Minibinder design against a ChsH2 C-terminal OB-fold domain-containing protein

The target is a ChsH2 C-terminal OB-fold domain-containing protein from a Chloroflexota bacterium.

Target sequence: MAYDKPLPSPDENTQPFFDGLREHKLLLQYFPSADHYQYPYSDRCYKDWSTDWEWRESSGNGEVYTWVRMHQLYHPSWKEEIPYTLAVVQLDEGPRMNTNLVNVEVDDIRVGMRVKVVFEDVTDEHTLPKFEPV

Starting binder sequence: SRRAIARLRGTNIVLVARRDGEQNVARFYDVDPEGNPTLVLEVYFPPAEGENLDDDDDVKALPVQAAEALRDFPGAPQVDPADLDIVVDDGN

Here is the predicted structure of the unmutated complex.
């Protein structure tokens, strides 16, 4: 068995985001009336309640906003990875995204650290965005 | 170096929160009946705008801010800030 962590369940509205990930693109909603990038998906812009938007590709660049190191098992799928890390990245476009950091030693992780997206093909059908130091 | 020490009421959990370079950290320990701590969680978060850790109120805010940061991680244990007994420790 390859990947045993929870996977997203796309719906009709979010499917383009997940198709984008399979093409190694990180898509965000963009609402031009507010000049606002938004994640996660919503029918309306949280800034001005507008409904006219398009998918736009993120640069994939951002910085670590918060991160945690888990020394105790809270899900069985992490049992061989304790201690493990989780992070929130703030993308340069504005949205924040929960993710994992890769290709970095835990002692080198810092709030404000510059990161870029990398795409991890975790199953034949699923790709997840992860982030690594720039 | 100034830090907040907090106890989560009704549990054996103690946390220590302080500045760590350009970030803040809160470390959570499970304390056994003999007083031996085991590190179980670390939360790293940005300093608040205008934060001054010479001010006791800003030091006492650190455990609250750590609890708030944990809400971004639903798989992590959650802490209600109202359940924290917080003191300031000057590090002497």
């Amino acid at each position: 068995m390859a990947y045993d962590k929870p996977l997203p369940s796309p719906d009709e509205n979010t499917q383009p985001f997940f198709d984008g990930l399979r093409e190694h693109k990180l898509l965000l909603q963009y609402f031009p009336s507010a000049d606002h990038y938004q994640y996660p998906y919503s029918d309306r812009c949280y800034k001005d309640w507008s409904t006219d938007w398009e998918w736009r590709e993120s640069s994939g660049n951002g910085e670590v906003y918060t991160w945690v190191r888990m020394h105790q098992l809270y899900h069985p799928s992490w049992k061989e990875e304790i201690p493990y890390t989780l992070a929130v990245v703030q993308l340069d476009e504005g949205p924040r995204m929960n993710t994992n950091l890769v290709n970095v030693e835990v002692d080198d992780i810092r709030v404000g650290m510059r990161v870029k997206v990398v795409f991890e093909d975790v199953t034949d059908e699923h790709t997840l965005p992860k982030f690594e130091p720039v | 170096s100034r830090r907040a020490i907090a106890r989560l009421r009704g549990t054996n959990i103690v946390l220590v929160a302080r500045r760590d370079g350009e970030q803040n950290v809160a470390r959570f320990y499970d304390v056994d009946p003999e007083g031996n701590p085991t590190l179980v969680l670390e939360v790293y978060f940005p300093p608040a705008e205008g934060e001054n850790l010479d001010d006791d109120d800003d030091v006492k805010a650190l455990p609250v801010q750590a609890a708030e940061a944990l809400r971004d991680f639903p798989g992590a244990p959650q802490v209600d800030p109202a359940d924290l007994d917080i003191v300031v420790d000057d590090g002497n």

All structures and effects described here are computed, and none has been confirmed by experiment.

Step 1. Binder valine 40 to isoleucine, aspartate 72 to glutamine and valine 87 to glutamate — predicted effect: favorable for binding. Ile40, in strand 4, keeps valine's backbone pairing with target His71 and its packing against target Gln72. In helix 1, binder Gln72 retains a backbone hydrogen bond to target Asn98 and adds contact with target Tyr65, plausibly through its greater length. Position 87 stays off the interface. Credit cannot be divided, but this variant becomes the incumbent, the best design so far and the base for further substitutions.

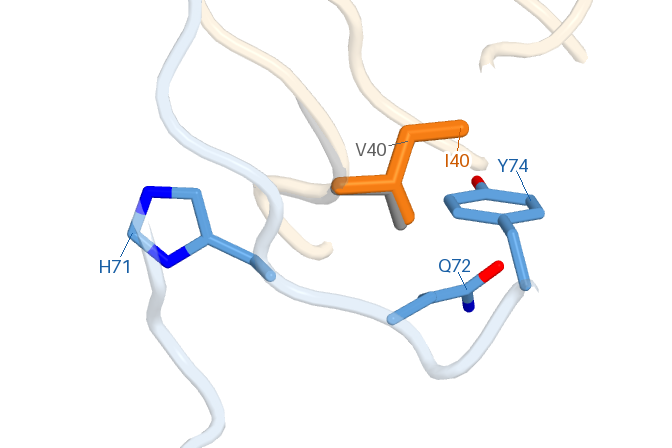
Valine 40 to isoleucine beside target His71, Gln72 and Tyr74, with the old side chain gray, the new one orange and target residues blue. Dashes in these pictures mark polar contacts in a single prediction; the text counts only contacts that most of the models share.

Step 2. As a result of changing glutamine 23 to asparagine, glutamate 42 to aspartate and phenylalanine 73 to valine, predicted affinity falls sharply. The variant has no reliable placement on the target. In the incumbent, Gln23 hydrogen-bonds to the backbone of target Val111, Glu42 hydrogen-bonds to target His71, and the loop residue Phe73 covers a largely hydrophobic patch including target Val68, Leu86, Ala87 and Val88. Each replacement is shorter, so any could fall short of its partners.

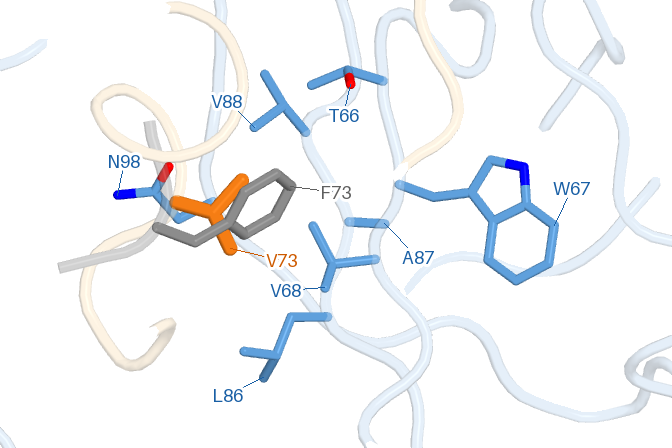
Phenylalanine 73 to valine, with target Thr66, Trp67, Val68, Leu86, Ala87, Val88 and Asn98.

Step 3. Versus the incumbent, the variant with tyrosine 44 to proline and phenylalanine 45 to histidine is predicted to be a much weaker binder. No dependable complex emerges. Tyr44 normally rests against target Trp67 and pairs with its backbone, while Phe45 only grazes target Thr66 and Val111. Proline lacks an amide hydrogen and fits strands poorly, so it probably disrupts the pairing, although His45 may contribute.

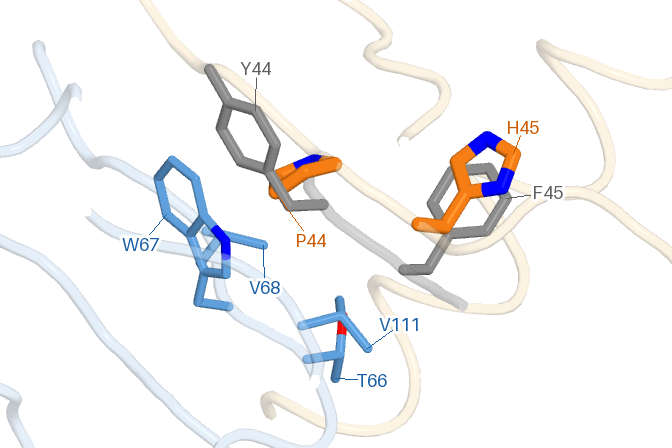
Tyrosine 44 to proline and phenylalanine 45 to histidine, near target Thr66, Trp67, Val68 and Val111.

Step 4. Valine 43 to arginine and phenylalanine 45 to histidine — predicted effect: strongly unfavorable for binding. The binder's placement is again uncertain. Val43, in strand 4, ordinarily sits against target Val68, a nonpolar contact likely to suit a long, charged arginine poorly. Because His45 appears in both this step and the previous one, it could also explain both losses.

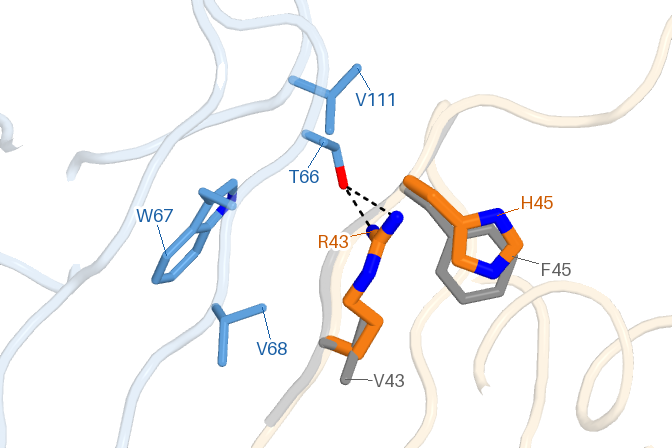
Valine 43 to arginine and phenylalanine 45 to histidine, near target Thr66, Trp67, Val68 and Val111.

Step 5. With glutamine 23 changed to glutamate and valine 43 to alanine, predicted affinity decreases. Glu23, in strand 3, preserves the packing against target Arg110 and Val111 and the hydrogen bond to the latter's backbone. Ala43 only brushes target Trp67 and Val68, and binder Tyr44 loses a backbone hydrogen bond to target Thr66. Thinner packing at position 43 is the more visible explanation, though the new charge may matter too.

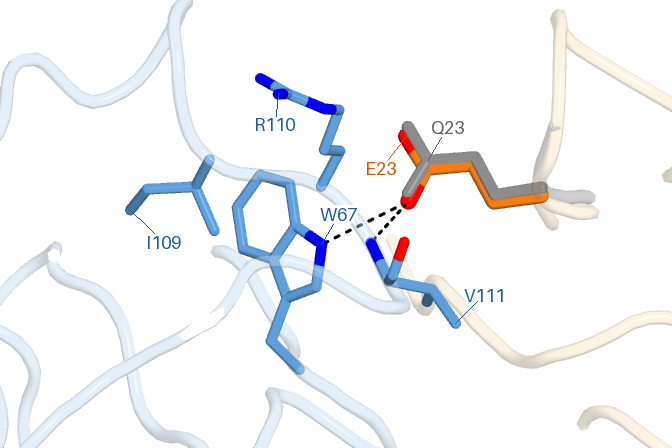
Glutamine 23 to glutamate, with target Trp67, Ile109, Arg110 and Val111.

Step 6. Versus the incumbent, the variant with isoleucine 40 to valine and tyrosine 44 to phenylalanine is probably an equally good binder, by prediction. Val40 makes the same contacts as isoleucine. Phe44 keeps the ring packing and backbone pairing with target Trp67, though the backbone bond to target Thr66 disappears. The tyrosine hydroxyl therefore seems dispensable. The incumbent is retained.

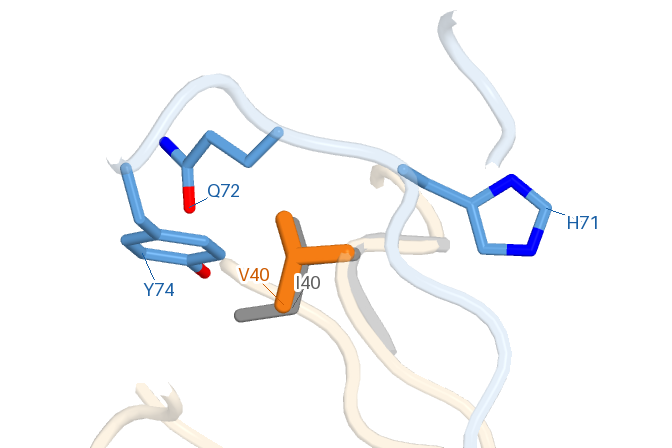
Isoleucine 40 to valine, with target His71, Gln72 and Tyr74.

Step 7. Tyrosine 44 to phenylalanine and valine 88 to proline — predicted effect: favorable for binding. Phe44 behaves as in step 6, binder position 88 in strand 5 has no lasting target contact with either residue, and binder Glu42 stops packing against target His71. These contacts do not explain the gain; proline might act indirectly on the binder's shape. Both substitutions enter the incumbent.

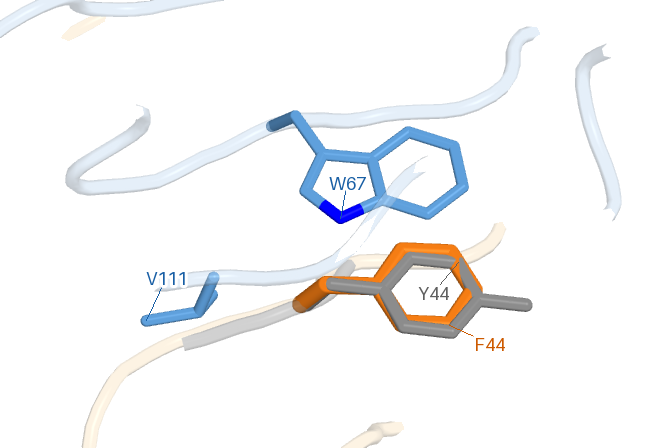
Tyrosine 44 to phenylalanine, with target Trp67 and Val111.

Step 8. After changing isoleucine 40 to methionine, phenylalanine 45 to tyrosine and alanine 76 to glutamate, predicted affinity holds about level. Met40 extends the backbone pairing to target Gln72, and Tyr45 stays as peripheral as phenylalanine. The loop residue Glu76 keeps alanine's contact with target Met70, reaches target Leu86 and hydrogen-bonds to target His75 and Tyr84. The added contacts bring no net benefit, perhaps because partly burying a charge has a cost. The incumbent stands.

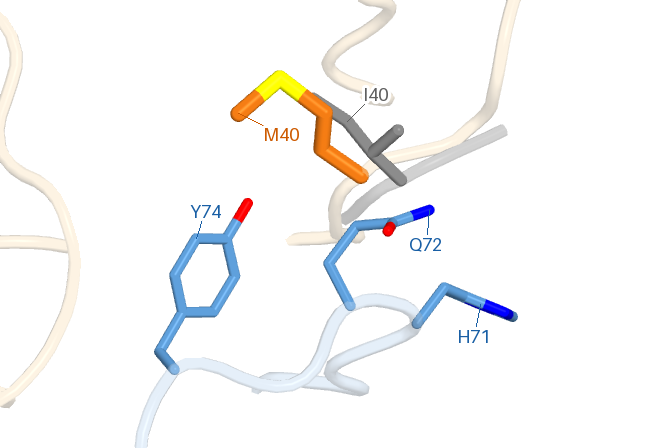
Isoleucine 40 to methionine, with target His71, Gln72 and Tyr74.

Step 9. Against the incumbent, the variant with phenylalanine 45 to glutamate and phenylalanine 73 to alanine is expected to bind far more weakly. Glu45 now packs against target Thr66. Ala73 reaches only target Leu86, giving up the ring's contacts with target Thr66, Trp67, Val68, Ala87 and Val88. Binder Gln23 also parts from target Arg110. Uncovering the hydrophobic patch is a likely cause, though the charge at position 45 is not tested separately.

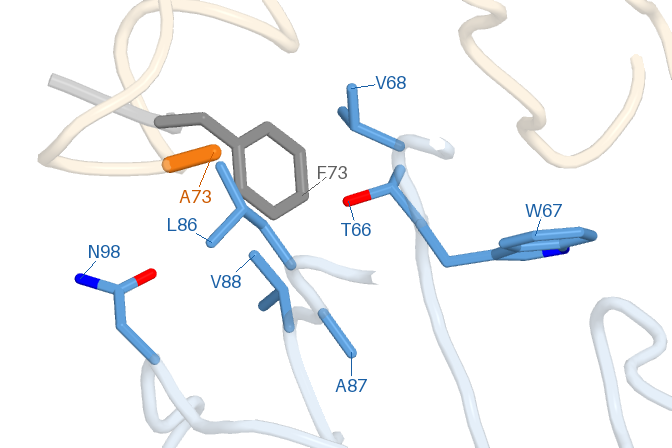
Phenylalanine 73 to alanine, with target Thr66, Trp67, Val68, Leu86, Ala87, Val88 and Asn98.

Step 10. Glutamine 23 to phenylalanine and phenylalanine 44 to tyrosine — predicted effect: strongly unfavorable for binding. Phe23 still lies against target Arg110 and Val111, but its ring cannot supply the hydrogen bond to the Val111 backbone. Tyr44 engages target Trp67 just as phenylalanine does and is tolerated in earlier designs, so suspicion falls mainly on position 23.

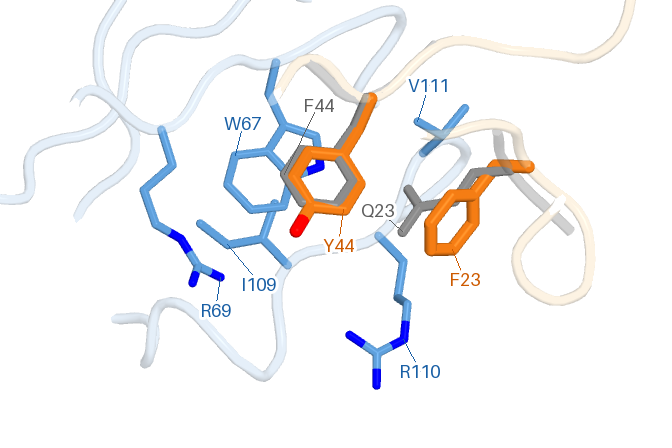
Phenylalanine 44 to tyrosine and glutamine 23 to phenylalanine, with target Trp67, Arg69, Ile109, Arg110 and Val111.

Step 11. As a result of changing isoleucine 40 to leucine and glutamate 42 to tryptophan, modelled affinity drops steeply. Leu40 makes the same contacts as methionine in step 8. Trp42 keeps the backbone pairing and packing with target Arg69 but loses the hydrogen bond to target His71. New contacts from binder Leu41 to target Val68 and Met70 do not compensate. An acid probably suits this arginine and histidine pair better than a bulky ring.

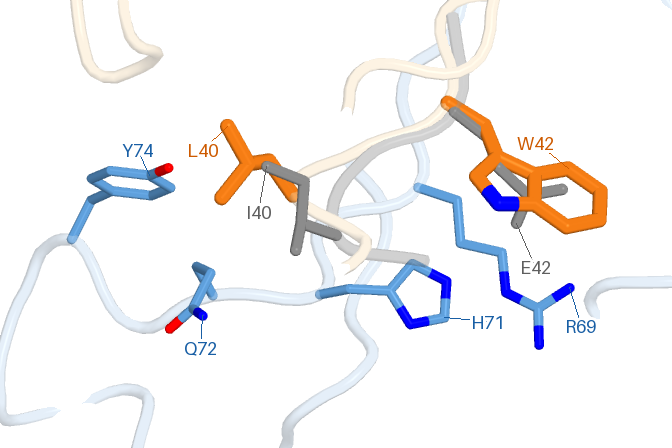
Isoleucine 40 to leucine and glutamate 42 to tryptophan, with target Arg69, His71, Gln72 and Tyr74.

Step 12. Versus the incumbent, the variant with glutamine 23 to phenylalanine and valine 43 to isoleucine is predicted to be much the weaker binder. It finds no well-defined position on the target. Phe23 again removes the polar group that bonds to the backbone of target Val111, consistent with step 10. Isoleucine might also crowd target Val68, but its share is unknown.

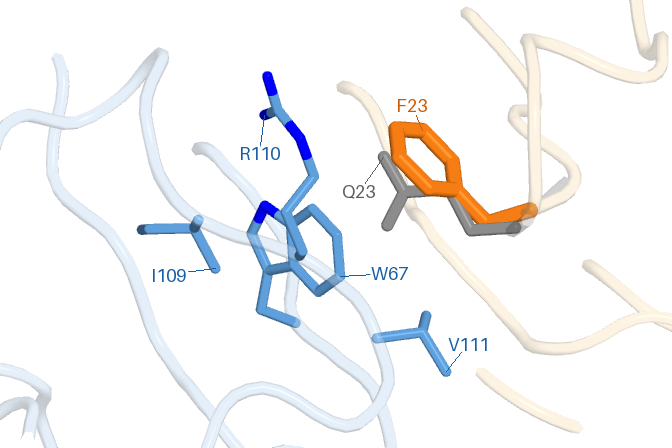
Glutamine 23 to phenylalanine, with target Trp67, Ile109, Arg110 and Val111.

Step 13. Valine 14 to arginine and alanine 69 to histidine — predicted effect: favorable for binding. Position 14, in strand 2, remains away from the target. In helix 1, Ala69 scarcely reaches target Thr66, whereas His69 hydrogen-bonds to it and packs against both it and target Tyr65. Binder Gln72 gains a hydrogen bond to Thr66 and contact with target Val88, while binder Phe73 leaves target Trp67. A polar ring filling this gap plausibly helps, although Arg14 may act indirectly. Both substitutions are carried forward.

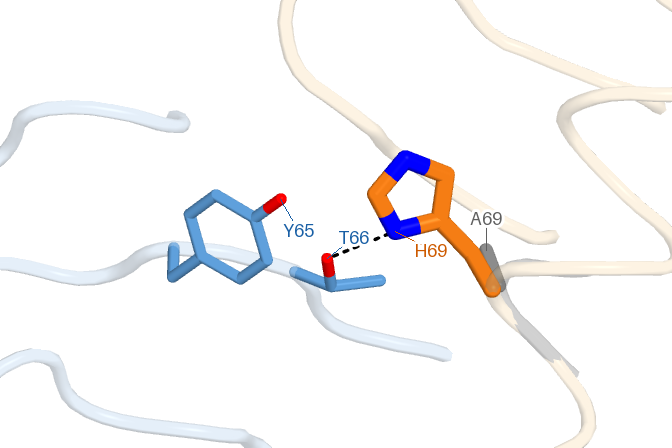
Alanine 69 to histidine, with target Tyr65 and Thr66.

Step 14. With phenylalanine 45 changed to tyrosine and leucine 70 to phenylalanine, predicted affinity is roughly unchanged. Tyr45 again only skims target Tyr65, Thr66 and Val111. Phe70, in helix 1, turns a faint contact with target Val68 into firm packing, while binder Ala76 trades target Met70 for Tyr74. The extra bulk seems to be accommodated without benefit, and the incumbent stays.

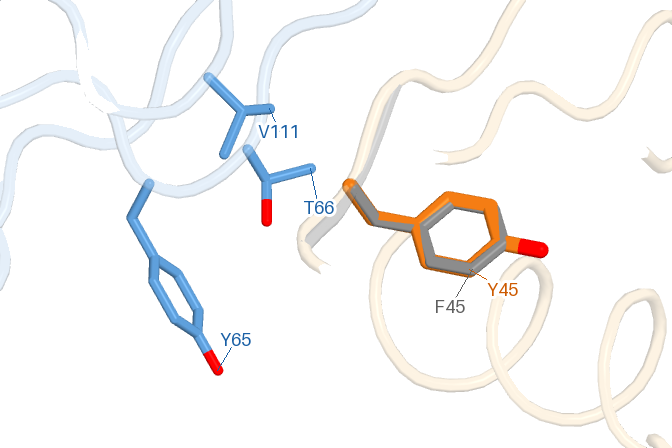
Phenylalanine 45 to tyrosine, with target Tyr65, Thr66 and Val111.

Step 15. Relative to the incumbent, the variant with proline 46 to valine and phenylalanine 73 to leucine is probably the weaker binder, as modelled. Val46 keeps the loop's contacts with target Tyr65 and Val111. Leu73 covers most of the hydrophobic patch but misses target Thr66, and binder Gln72 loses its hydrogen bond there. A new salt bridge from binder Glu42 to target Arg69 does not make up the difference. The milder loss than in steps 2 and 9 fits a need for bulk at position 73, though losing proline's rigidity may also count.

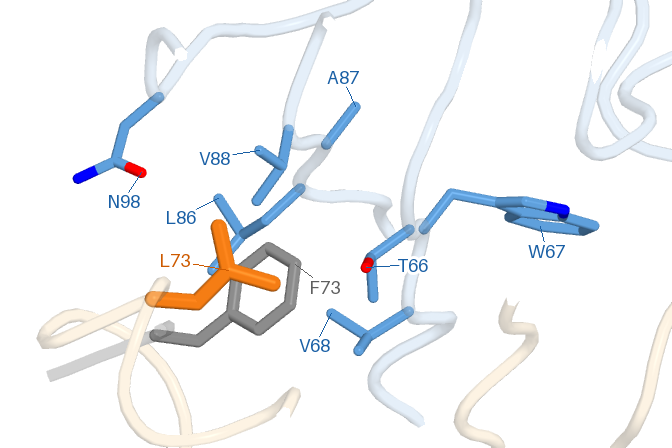
Phenylalanine 73 to leucine, with target Thr66, Trp67, Val68, Leu86, Ala87, Val88 and Asn98.

Step 16. Asparagine 52 to aspartate and proline 77 to leucine — predicted effect: about neutral for binding. Loop position 52 has no persistent target contact before or after. Pro77 rests against target Tyr74, which leucine only grazes, suggesting that this contact contributes little. Neither substitution is kept.

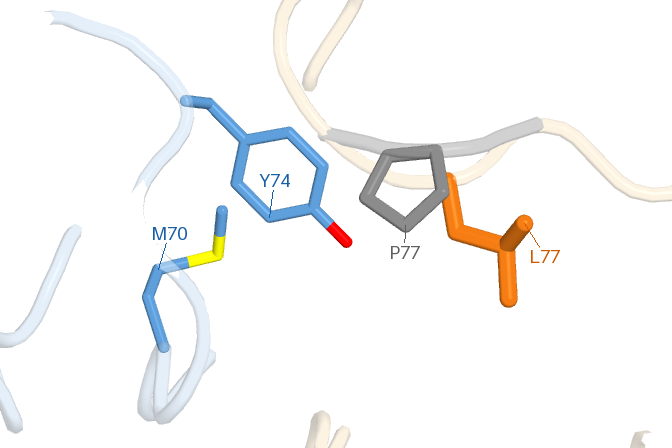
Proline 77 to leucine, with target Met70 and Tyr74.

The best design is the incumbent from step 13, which carries Arg14, Ile40, Phe44, His69, Gln72, Glu87 and Pro88. It is predicted to bind far better than the starting design, with a confidently modelled interface.

Final binder sequence: SRRAIARLRGTNIRLVARRDGEQNVARFYDVDPEGNPTLILEVFFPPAEGENLDDDDDVKALPVQAAEHLRQFPGAPQVDPADLDIEPDDGN

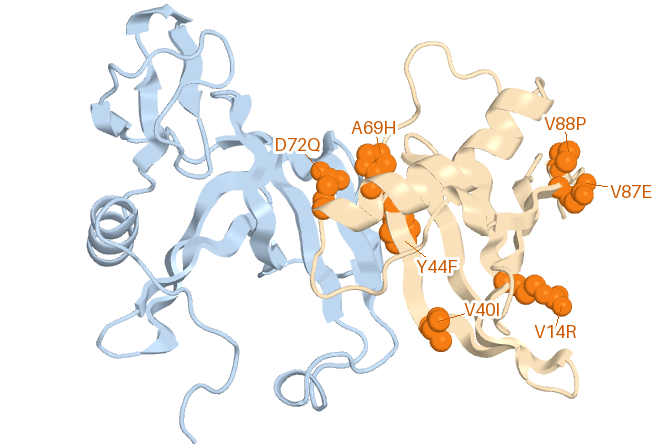
The whole final complex, with the target pale blue, the binder pale orange and side chains that differ from the start as orange spheres.

The predictions favor a binder strand whose positions 40, 42 and 44 pair with the backbone of target His71, Arg69 and Trp67. Along it, they favor an aliphatic residue at 40, glutamate at 42 to reach target His71, valine at 43 against target Val68, and an aromatic ring at 44 against target Trp67. Beside this strand, binder Phe73 covers target Val68, Leu86, Ala87 and Val88, and binder Gln23 supplies a hydrogen bond to the backbone of target Val111. Polar side chains long enough to reach target Tyr65 and Thr66, such as His69 and Gln72, accompany predicted gains.

Since substitutions come in groups, individual preferences remain inferences. The predictions argue against a smaller residue at binder position 73, phenylalanine or asparagine at 23, tryptophan or aspartate at 42, replacing Val43, proline at 44, and histidine or glutamate at 45. Added contacts at binder positions 70 and 76 bring no clear predicted gain.